Biochemist: What is the target, and where does the binder sit?

Structural biologist: It is a DUF5780 domain-containing protein, possibly just one domain of it. A nanobody is modelled against a patch of loops and strands. Structures and outcomes alike are computed, with nothing measured.

Biochemist: The target sequence is: MYPDLLSAVAKNNSAKEIKRIMIGFVAWDEAGNPVKLKANFDIHKDYYFSAESDELSMKPGDEYGRKNGLPLDAKVKVASFKAIVEQYEDVDGKIWDNPELREFNKVYVGKKLSEIENVDKYIYE

The starting nanobody is: QVQLVESGGGLVQAGDSLRLSCAASGRTDSIKKIGWFRQAPGKERERVASINAKGTSIDYADSVKGRFTISRDNAKRTLYLQMNTLKPEDTAVYYCAALTKQNVMYWGQGTQVTVSS

Here is the predicted structure of the unmutated complex.
Amino acid sequence: MYPDLLSAVAKNNSAKEIKRIMIGFVAWDEAGNPVKLKANFDIHKDYYFSAESDELSMKPGDEYGRKNGLPLDAKVKVASFKAIVEQYEDVDGKIWDNPELREFNKVYVGKKLSEIENVDKYIYE
Amino acid sequence: QVQLVESGGGLVQAGDSLRLSCAASGRTDSIKKIGWFRQAPGKERERVASINAKGTSIDYADSVKGRFTISRDNAKRTLYLQMNTLKPEDTAVYYCAALTKQNVMYWGQGTQVTVSS
């Protein structure tokens, strides 16, 4: 049984309303091999997929992403995944870039699960 | 907050044409991509054709290129799929689907297309 949606919940811990958020995904198959992700409407596959959600109204304390994320193409079979908030933009146009993104990419992107020492790292923030 | 209703399916013979319609309502201004998917019995759902909100990017599955044409009537908020030279292999339930700017997928209930040999 494989999911048809990858999603992660992000919480707005800032003092400003967030209008745009980018969440990245990496995934593995049942054998622990990295999977190239493809959304339903996209033609490209990659081991890292960035989903941009725009025109949001995430007030301070609001959560987003439970039903939003990466709607998987039916041919993509995922057994496990990790997500990271790449970036968000507040209503004033100020952009926050996640400083952990580079390390996340080094650790997870294109790597077998067997090559990763700590696979329980939580997503977001 | 997007509703999609398909129509126009039916039983036809190989070589015939059909035109599917998808009426969109609700927050349709939030749609960034809309398209047609299909699922044949025992097979996984597949993208048939899609078009972005501006109409500047149109993609087709290789199996339907040259035979199917996707188009929009923005005034009626309706998406069309013109299916020409139908083959038994085109038999499937056809779904209209939309992806919003918030990355929410909405699906119609589907319309059956059956192509007899």
């Amino acid at each position: 049984m494989y999911p048809d949606l990858l999603s992660a919940v992000a919480k707005n811990n800032s003092a400003k309303e967030i209008k745009r958020i980018m969440i990245g995904f990496v995934a593995w198959d049942e054998a622990g091999n990295p999977v190239k992700l493809k959304a339903n409407f996209d033609i490209h596959k990659d081991y890292y997929f960035s989903a941009e959600s725009d025109e949001l109204s995430m007030k301070p304390g609001d959560e987003y992403g439970r039903k939003n994320g990466l709607p998987l193409d039916a041919k993509v079979k995922v057994a496990s995944f990790k997500a990271i908030v790449e970036q968000y933009e507040d209503v004033d146009g100020k952009i926050w870039d996640n400083p952990e993104l580079r390390e996340f990419n080094k650790v997870y992107v294109g790597k077998k699960l067997s090559e990763i020492e700590n696979v329980d790292k939580y997503i977001y923030e | 907050q997007v509703q999609l209703v398909e129509s126009g399916g039916g039983l036809v013979q190989a070589g015939d044409s059909l035109r599917l319609s998808c009426a969109a309502s609700g927050r349709t201004d939030s749609i960034k991509k809309i398209g047609w998917f299909r699922q044949a019995p025992g097979k996984e759902r597949e993208r048939v054709a899609s078009i972005n909100a501006k109409g500047t990017s149109i993609d087709y599955a290789d199996s339907v290129k040259g035979r199917f044409t996707i188009s929009r009537d923005n005034a009626k908020r309706t998406l069309y799929l013109q299916m020409n030279t139908l083959k038994p292999e085109d038999t499937a339930v056809y779904y209209c689907a939309a992806l919003t700017k918030q990355n929410v997928m909405y699906w119609g209930q589907g319309t059956q297309v059956t192509v007899s040999s």

Numbering runs sequentially along each chain, and mutations are always in the nanobody. What about Lys33→His + Val104→Leu?

Structural biologist: Lys33, in CDR1, lies against target Phe41 and forms a salt bridge with Asp42; Val104, in CDR3, grazes target Asn68. The modelled interface improves, making this the parent, the design to build on. His33 keeps Phe41 without the salt bridge, while Leu104 reaches target Lys67 and Asn68. Added packing may outweigh the lost charge pair.

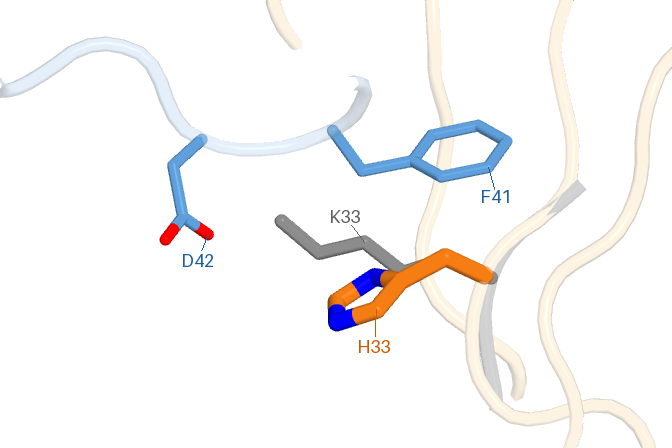
Lys33→His beside target Phe41 and Asp42, with the old side chain gray, the new orange and target residues blue. The close-ups each come from a single predicted structure, whose polar contacts are dashed; some don't hold up in repeat predictions, and the text doesn't count them.

Biochemist: And Lys32→Arg + Gly35→Lys + Asn103→Gly?

Structural biologist: Lys32 and Asn103 hydrogen-bond to the target's Glu52 backbone, Asn103 also to Ser53, and Gly35 skims target Phe41. Predicted binding is greatly reduced, with no reliable placement. Glycine cannot make Asn103's side-chain bonds, and Lys35 may crowd Phe41.

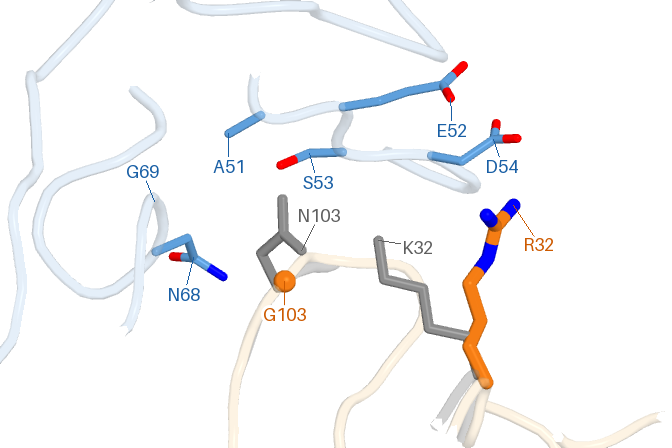
Asn103→Gly and Lys32→Arg, overlaid on the parent's pose, near target Glu52, Ser53 and Asn68.

Biochemist: What of His33→Ala + Asn103→Gln + Leu104→His?

Structural biologist: The parent's residues meet target Phe41, Glu52 and Ser53, and Lys67 and Asn68, respectively. The candidate is far inferior by the score, its position uncertain. Lost packing at 33 or 104 could be responsible, but no mutation is isolated.

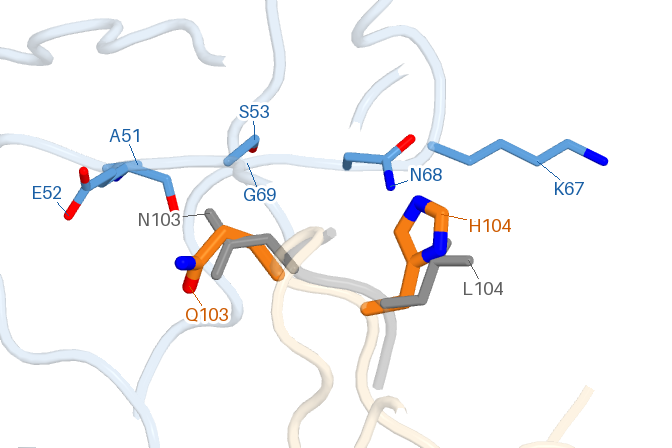
Asn103→Gln and Leu104→His, overlaid on the parent's pose, near target Glu52, Ser53, Lys67 and Asn68.

Biochemist: Lys32→Ser + Ser50→Thr + Asn103→Gly?

Structural biologist: Lys32 and Asn103 bond to the target strand at Glu52; Ser50, in CDR2, touches target Phe41. This is a large predicted loss, without a dependable pose. Shortening both strand-binding residues probably removes their hydrogen bonds.

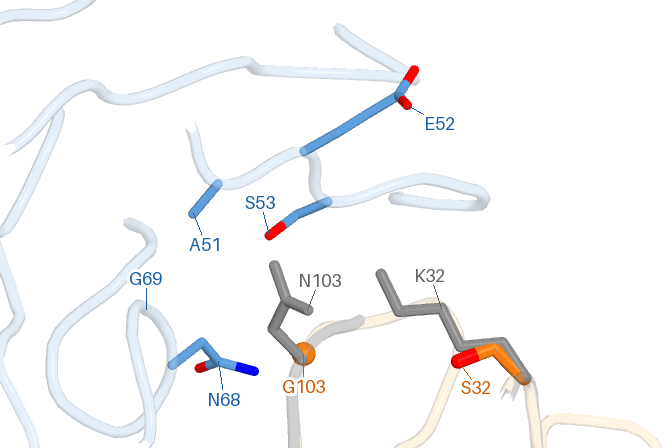
Asn103→Gly and Lys32→Ser, overlaid on the parent's pose, near target Ala51, Glu52 and Ser53.

Biochemist: How does Ile34→Tyr + Gly35→Ala + Leu104→Gln fare?

Structural biologist: Ile34 and Gly35 only brush target Phe41; Leu104 rests on target Lys67 and Asn68. The modelled interface deteriorates sharply, and the docking is unresolved. Position 34 usually points into a nanobody's core, where tyrosine may not fit.

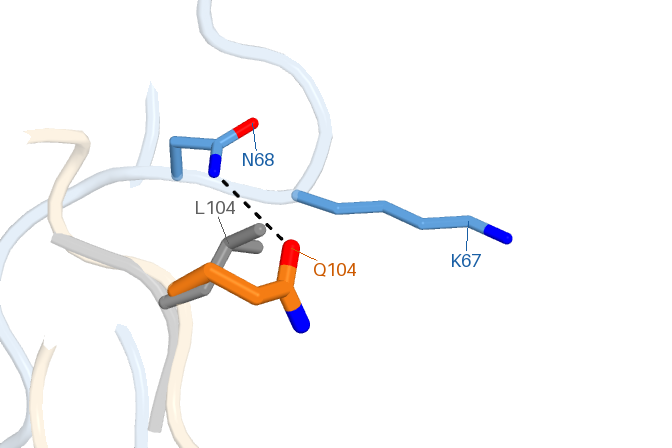
Leu104→Gln beside target Lys67 and Asn68.

Biochemist: And Ile34→Leu + Ser50→Ile?

Structural biologist: Both border target Phe41, Ile34 only marginally. Predicted binding is essentially unchanged, so the parent stays. Both contacts persist; binder Arg47 gains a hydrogen bond to the target's Asp42 backbone, while Leu104 loses target Asn68. These aliphatic replacements seem tolerated.

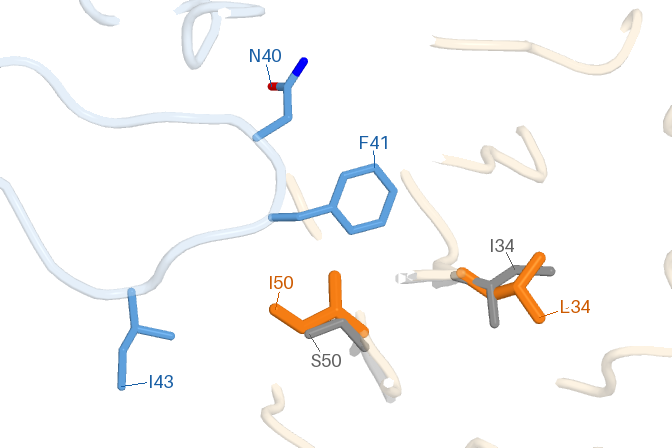
Ser50→Ile and Ile34→Leu near target Asn40, Phe41 and Ile43.

Biochemist: What happens with Lys101→Gly + Leu104→Phe?

Structural biologist: Lys101 makes a backbone-to-backbone hydrogen bond with target Asp54 and a salt bridge with Glu55; Leu104 meets target Lys67 and Asn68. A large predicted loss follows, with no settled pose. Glycine removes the charge and may loosen CDR3, though phenylalanine's bulk could also matter.

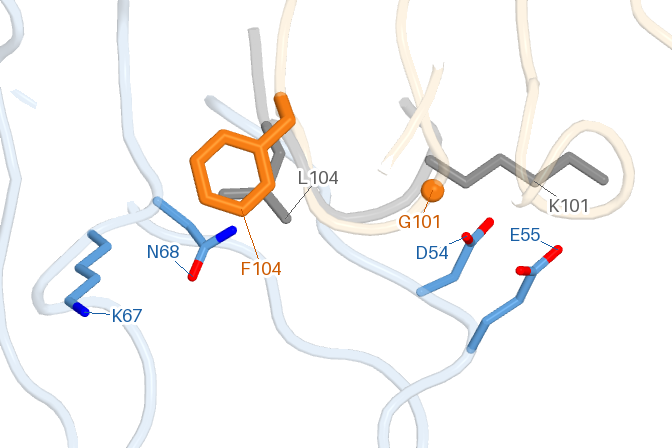
Lys101→Gly and Leu104→Phe near target Asp54, Glu55, Lys67 and Asn68.

Biochemist: Leu104→Gln + Met105→Thr?

Structural biologist: Leu104 covers target Lys67 and Asn68, and Met105 lies across target Asn40, Phe41 and Pro71. The candidate is inferior by the score and cannot be placed with confidence. Both replacements are more polar, presumably weakening the packing.

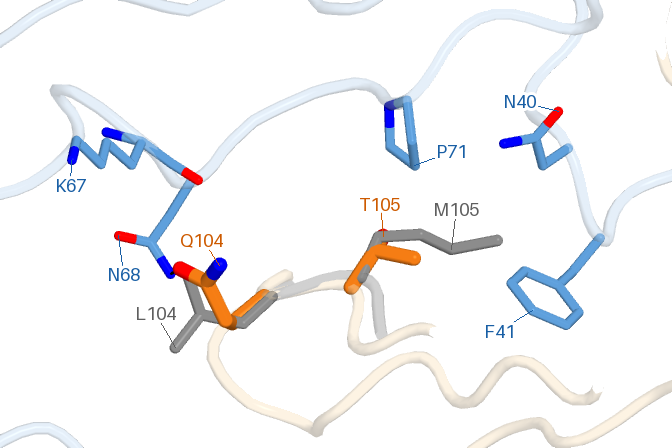
Met105→Thr and Leu104→Gln near target Phe41, Lys67, Asn68 and Pro71.

Biochemist: What about Ser50→Trp + Leu104→Glu?

Structural biologist: Ser50 adjoins target Phe41, and Leu104 target Lys67 and Asn68. Predicted binding is much reduced, leaving the pose in doubt. Tryptophan may be too large, and any attraction between glutamate and Lys67 apparently cannot compensate.

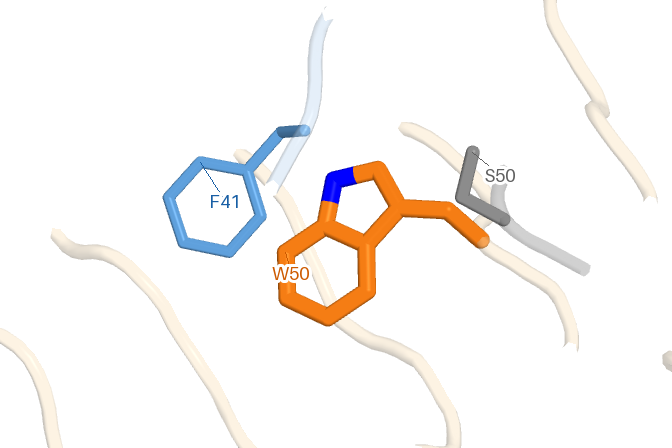
Ser50→Trp beside target Phe41.

Biochemist: And Gly35→Val + Leu99→Met + Lys101→His?

Structural biologist: Leu99 presses against target Phe41, Gly35 skirts it, and Lys101 pairs with target Glu55. The modelled interface deteriorates severely, with no trustworthy arrangement. Histidine is mostly uncharged, so the salt bridge probably goes, and valine may crowd the ring.

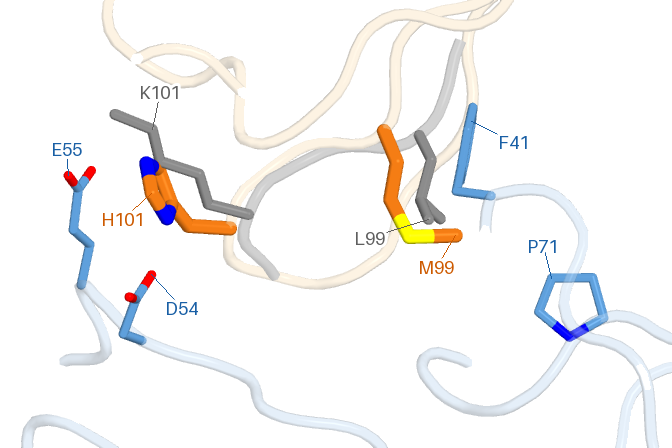
Lys101→His and Leu99→Met near target Phe41, Asp54, Glu55 and Pro71.

Biochemist: His33→Leu + Gln102→Ser?

Structural biologist: His33 touches target Phe41. Gln102 bonds to the target's Asp54 backbone, rests on Leu56, and uses its own backbone to bond with Tyr64 and Asn68. The candidate is far inferior by the score, and its placement is unclear. Serine may be too short to span that network.

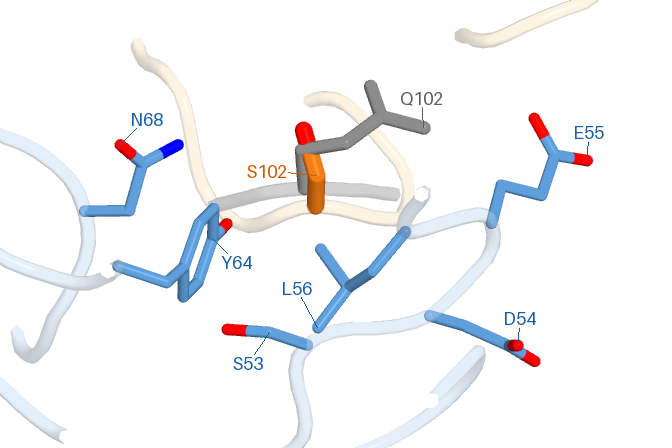
Gln102→Ser among target Asp54, Leu56, Tyr64 and Asn68.

Biochemist: How about Ala53→Val + Thr56→Gly + Lys101→Arg?

Structural biologist: Ala53 and Thr56, in CDR2, have no persistent target contact; Lys101 holds the target's Asp54 backbone and Glu55 side chain. This is a predicted gain, and becomes the parent. Arg101 keeps the backbone bond and forms salt bridges with both acids, although Leu104 loses target Lys67. Arginine's broad charged group is the likeliest cause, since Val53 and Gly56 still make no steady contact.

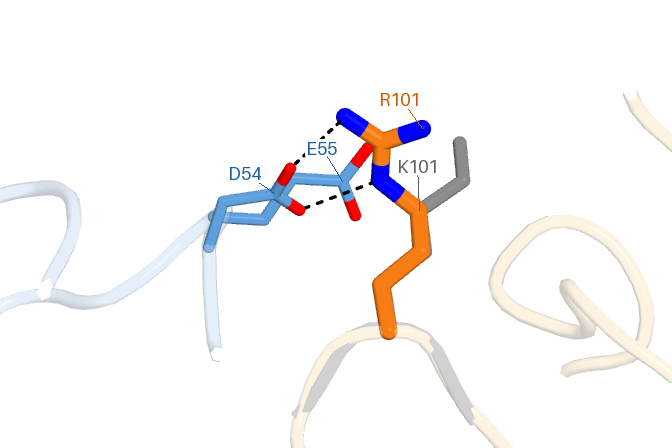
Lys101→Arg beside target Asp54 and Glu55.

Biochemist: And Thr100→Ser + Asn103→Gln?

Structural biologist: Thr100 has no lasting target contact, while Asn103 bonds to target Glu52 and Ser53. The modelled interface improves greatly, and both mutations are carried forward. Gln103 lies along target Ala51, Glu52, Ser53 and Asn68 and bonds to the Gly69 backbone. Leu104 regains target Lys67, Met105 loses Asn40, and Ser100 makes no steady contact. Glutamine's extra methylene probably lets it bridge strand and loop, suggesting its earlier poor showing came from the accompanying mutations.

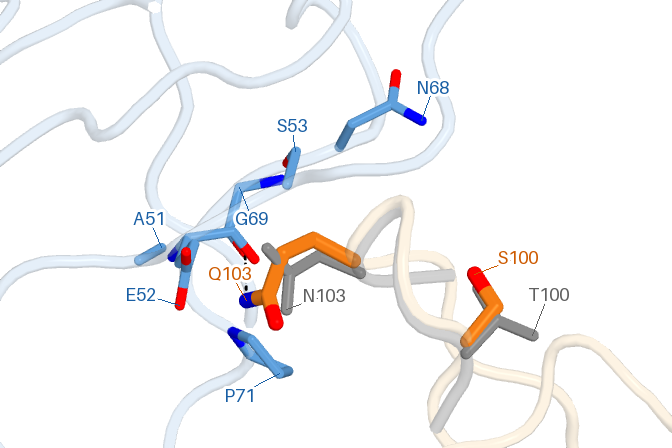
Asn103→Gln and Thr100→Ser near target Ala51, Glu52, Ser53, Asn68 and Gly69.

Biochemist: Arg101→Val + Gln102→Leu?

Structural biologist: Arg101 pairs with target Asp54 and Glu55, and Gln102 bonds to their backbone. Predicted binding is strongly reduced, and no convincing pose emerges. Hydrocarbon side chains can supply neither the charge nor the hydrogen bonds, which likely explains it.

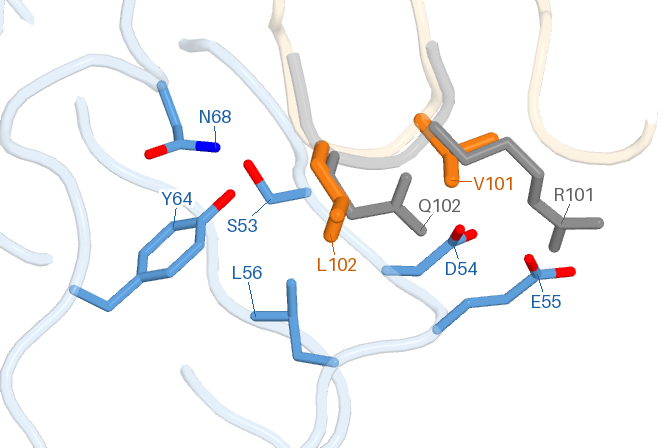
Gln102→Leu and Arg101→Val, overlaid on the parent's pose, near target Asp54, Glu55, Leu56 and Tyr64.

Biochemist: What of Ser50→Tyr + Leu104→Met?

Structural biologist: They contact target Phe41 and Lys67, respectively. The candidate is inferior by the score. Yet both contacts survive, Tyr50 bonds to the Phe41 backbone, and binder Arg47 and Glu44 gain contacts, so the contacts do not explain the result.

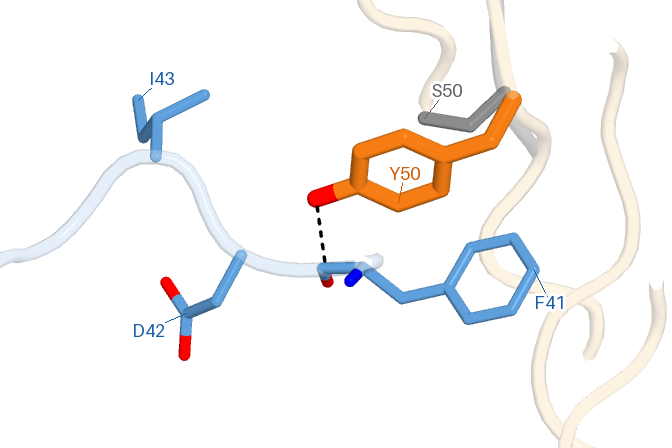
Ser50→Tyr near target Phe41, Asp42 and Ile43.

Biochemist: And Arg101→Lys + Gln103→Asn?

Structural biologist: Arg101 engages both target acids, and Gln103 links the target's strand to Gly69. Reverting them brings a large predicted loss. Lys101 keeps a salt bridge only with Glu55, and Asn103 returns to Glu52 and Ser53. Val53, Gly56 and Ser100 remain, so the earlier gains probably rest mainly on the reverted pair.

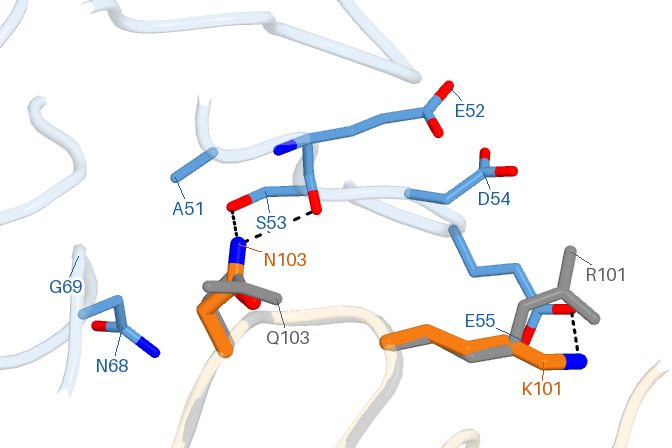
Gln103→Asn and Arg101→Lys near target Glu52, Ser53, Asp54, Glu55 and Gly69.

Biochemist: Ile34→Phe + Ala98→Trp + Leu99→Tyr?

Structural biologist: Leu99 sits against target Phe41, which the others scarcely reach. The modelled interface deteriorates drastically, with no credible docking. So many added rings probably overfill the space or disturb the nanobody's fold.

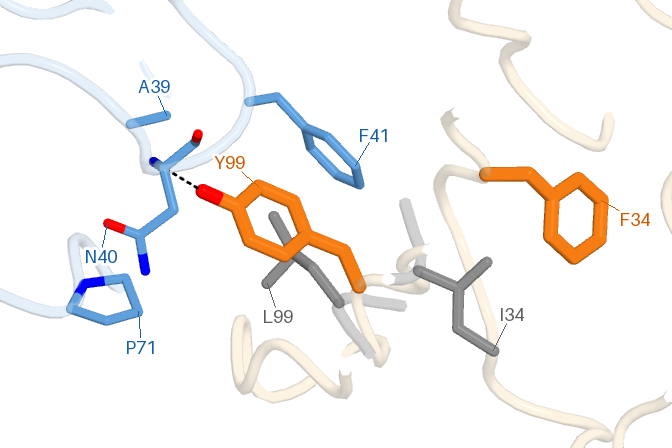
Leu99→Tyr and Ile34→Phe near target Asn40, Phe41 and Pro71.

Biochemist: Which design comes out best?

Structural biologist: The one carrying Lys33→His + Ala53→Val + Thr56→Gly + Thr100→Ser + Lys101→Arg + Asn103→Gln + Val104→Leu. It is far superior to the start by the score, with a confidently predicted interface.

Its sequence is: QVQLVESGGGLVQAGDSLRLSCAASGRTDSIKHIGWFRQAPGKERERVASINVKGGSIDYADSVKGRFTISRDNAKRTLYLQMNTLKPEDTAVYYCAALSRQQLMYWGQGTQVTVSS

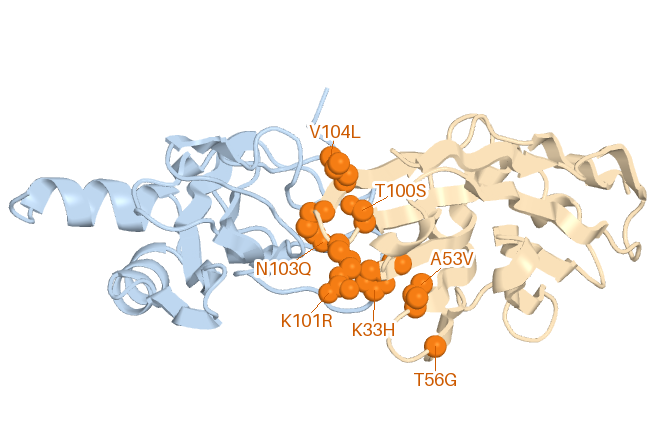
The final complex, target pale blue and binder pale orange, with side chains that differ from the start as orange spheres.

Biochemist: So what does this target want from a binder?

Structural biologist: The predictions favor a CDR3 with arginine at 101 for target Asp54 and Glu55, glutamine at 102 for their backbone, and glutamine at 103 to reach from the strand to Gly69. Leucine suits 104, against target Lys67. Target Phe41 is enclosed by the binder's His33, Phe37, Ser50, Leu99 and Met105, a largely nonpolar cradle. At the edges, binder Lys32 bonds to the target's Glu52 backbone and binder Glu44 pairs with target Lys77.

The predictions disfavor added bulk around Phe41, losing the charge at 101, short or nonpolar replacements at 102, shortening 103, and polar residues at 104 or 105. Because mutations always came in groups, each single-position preference remains an inference.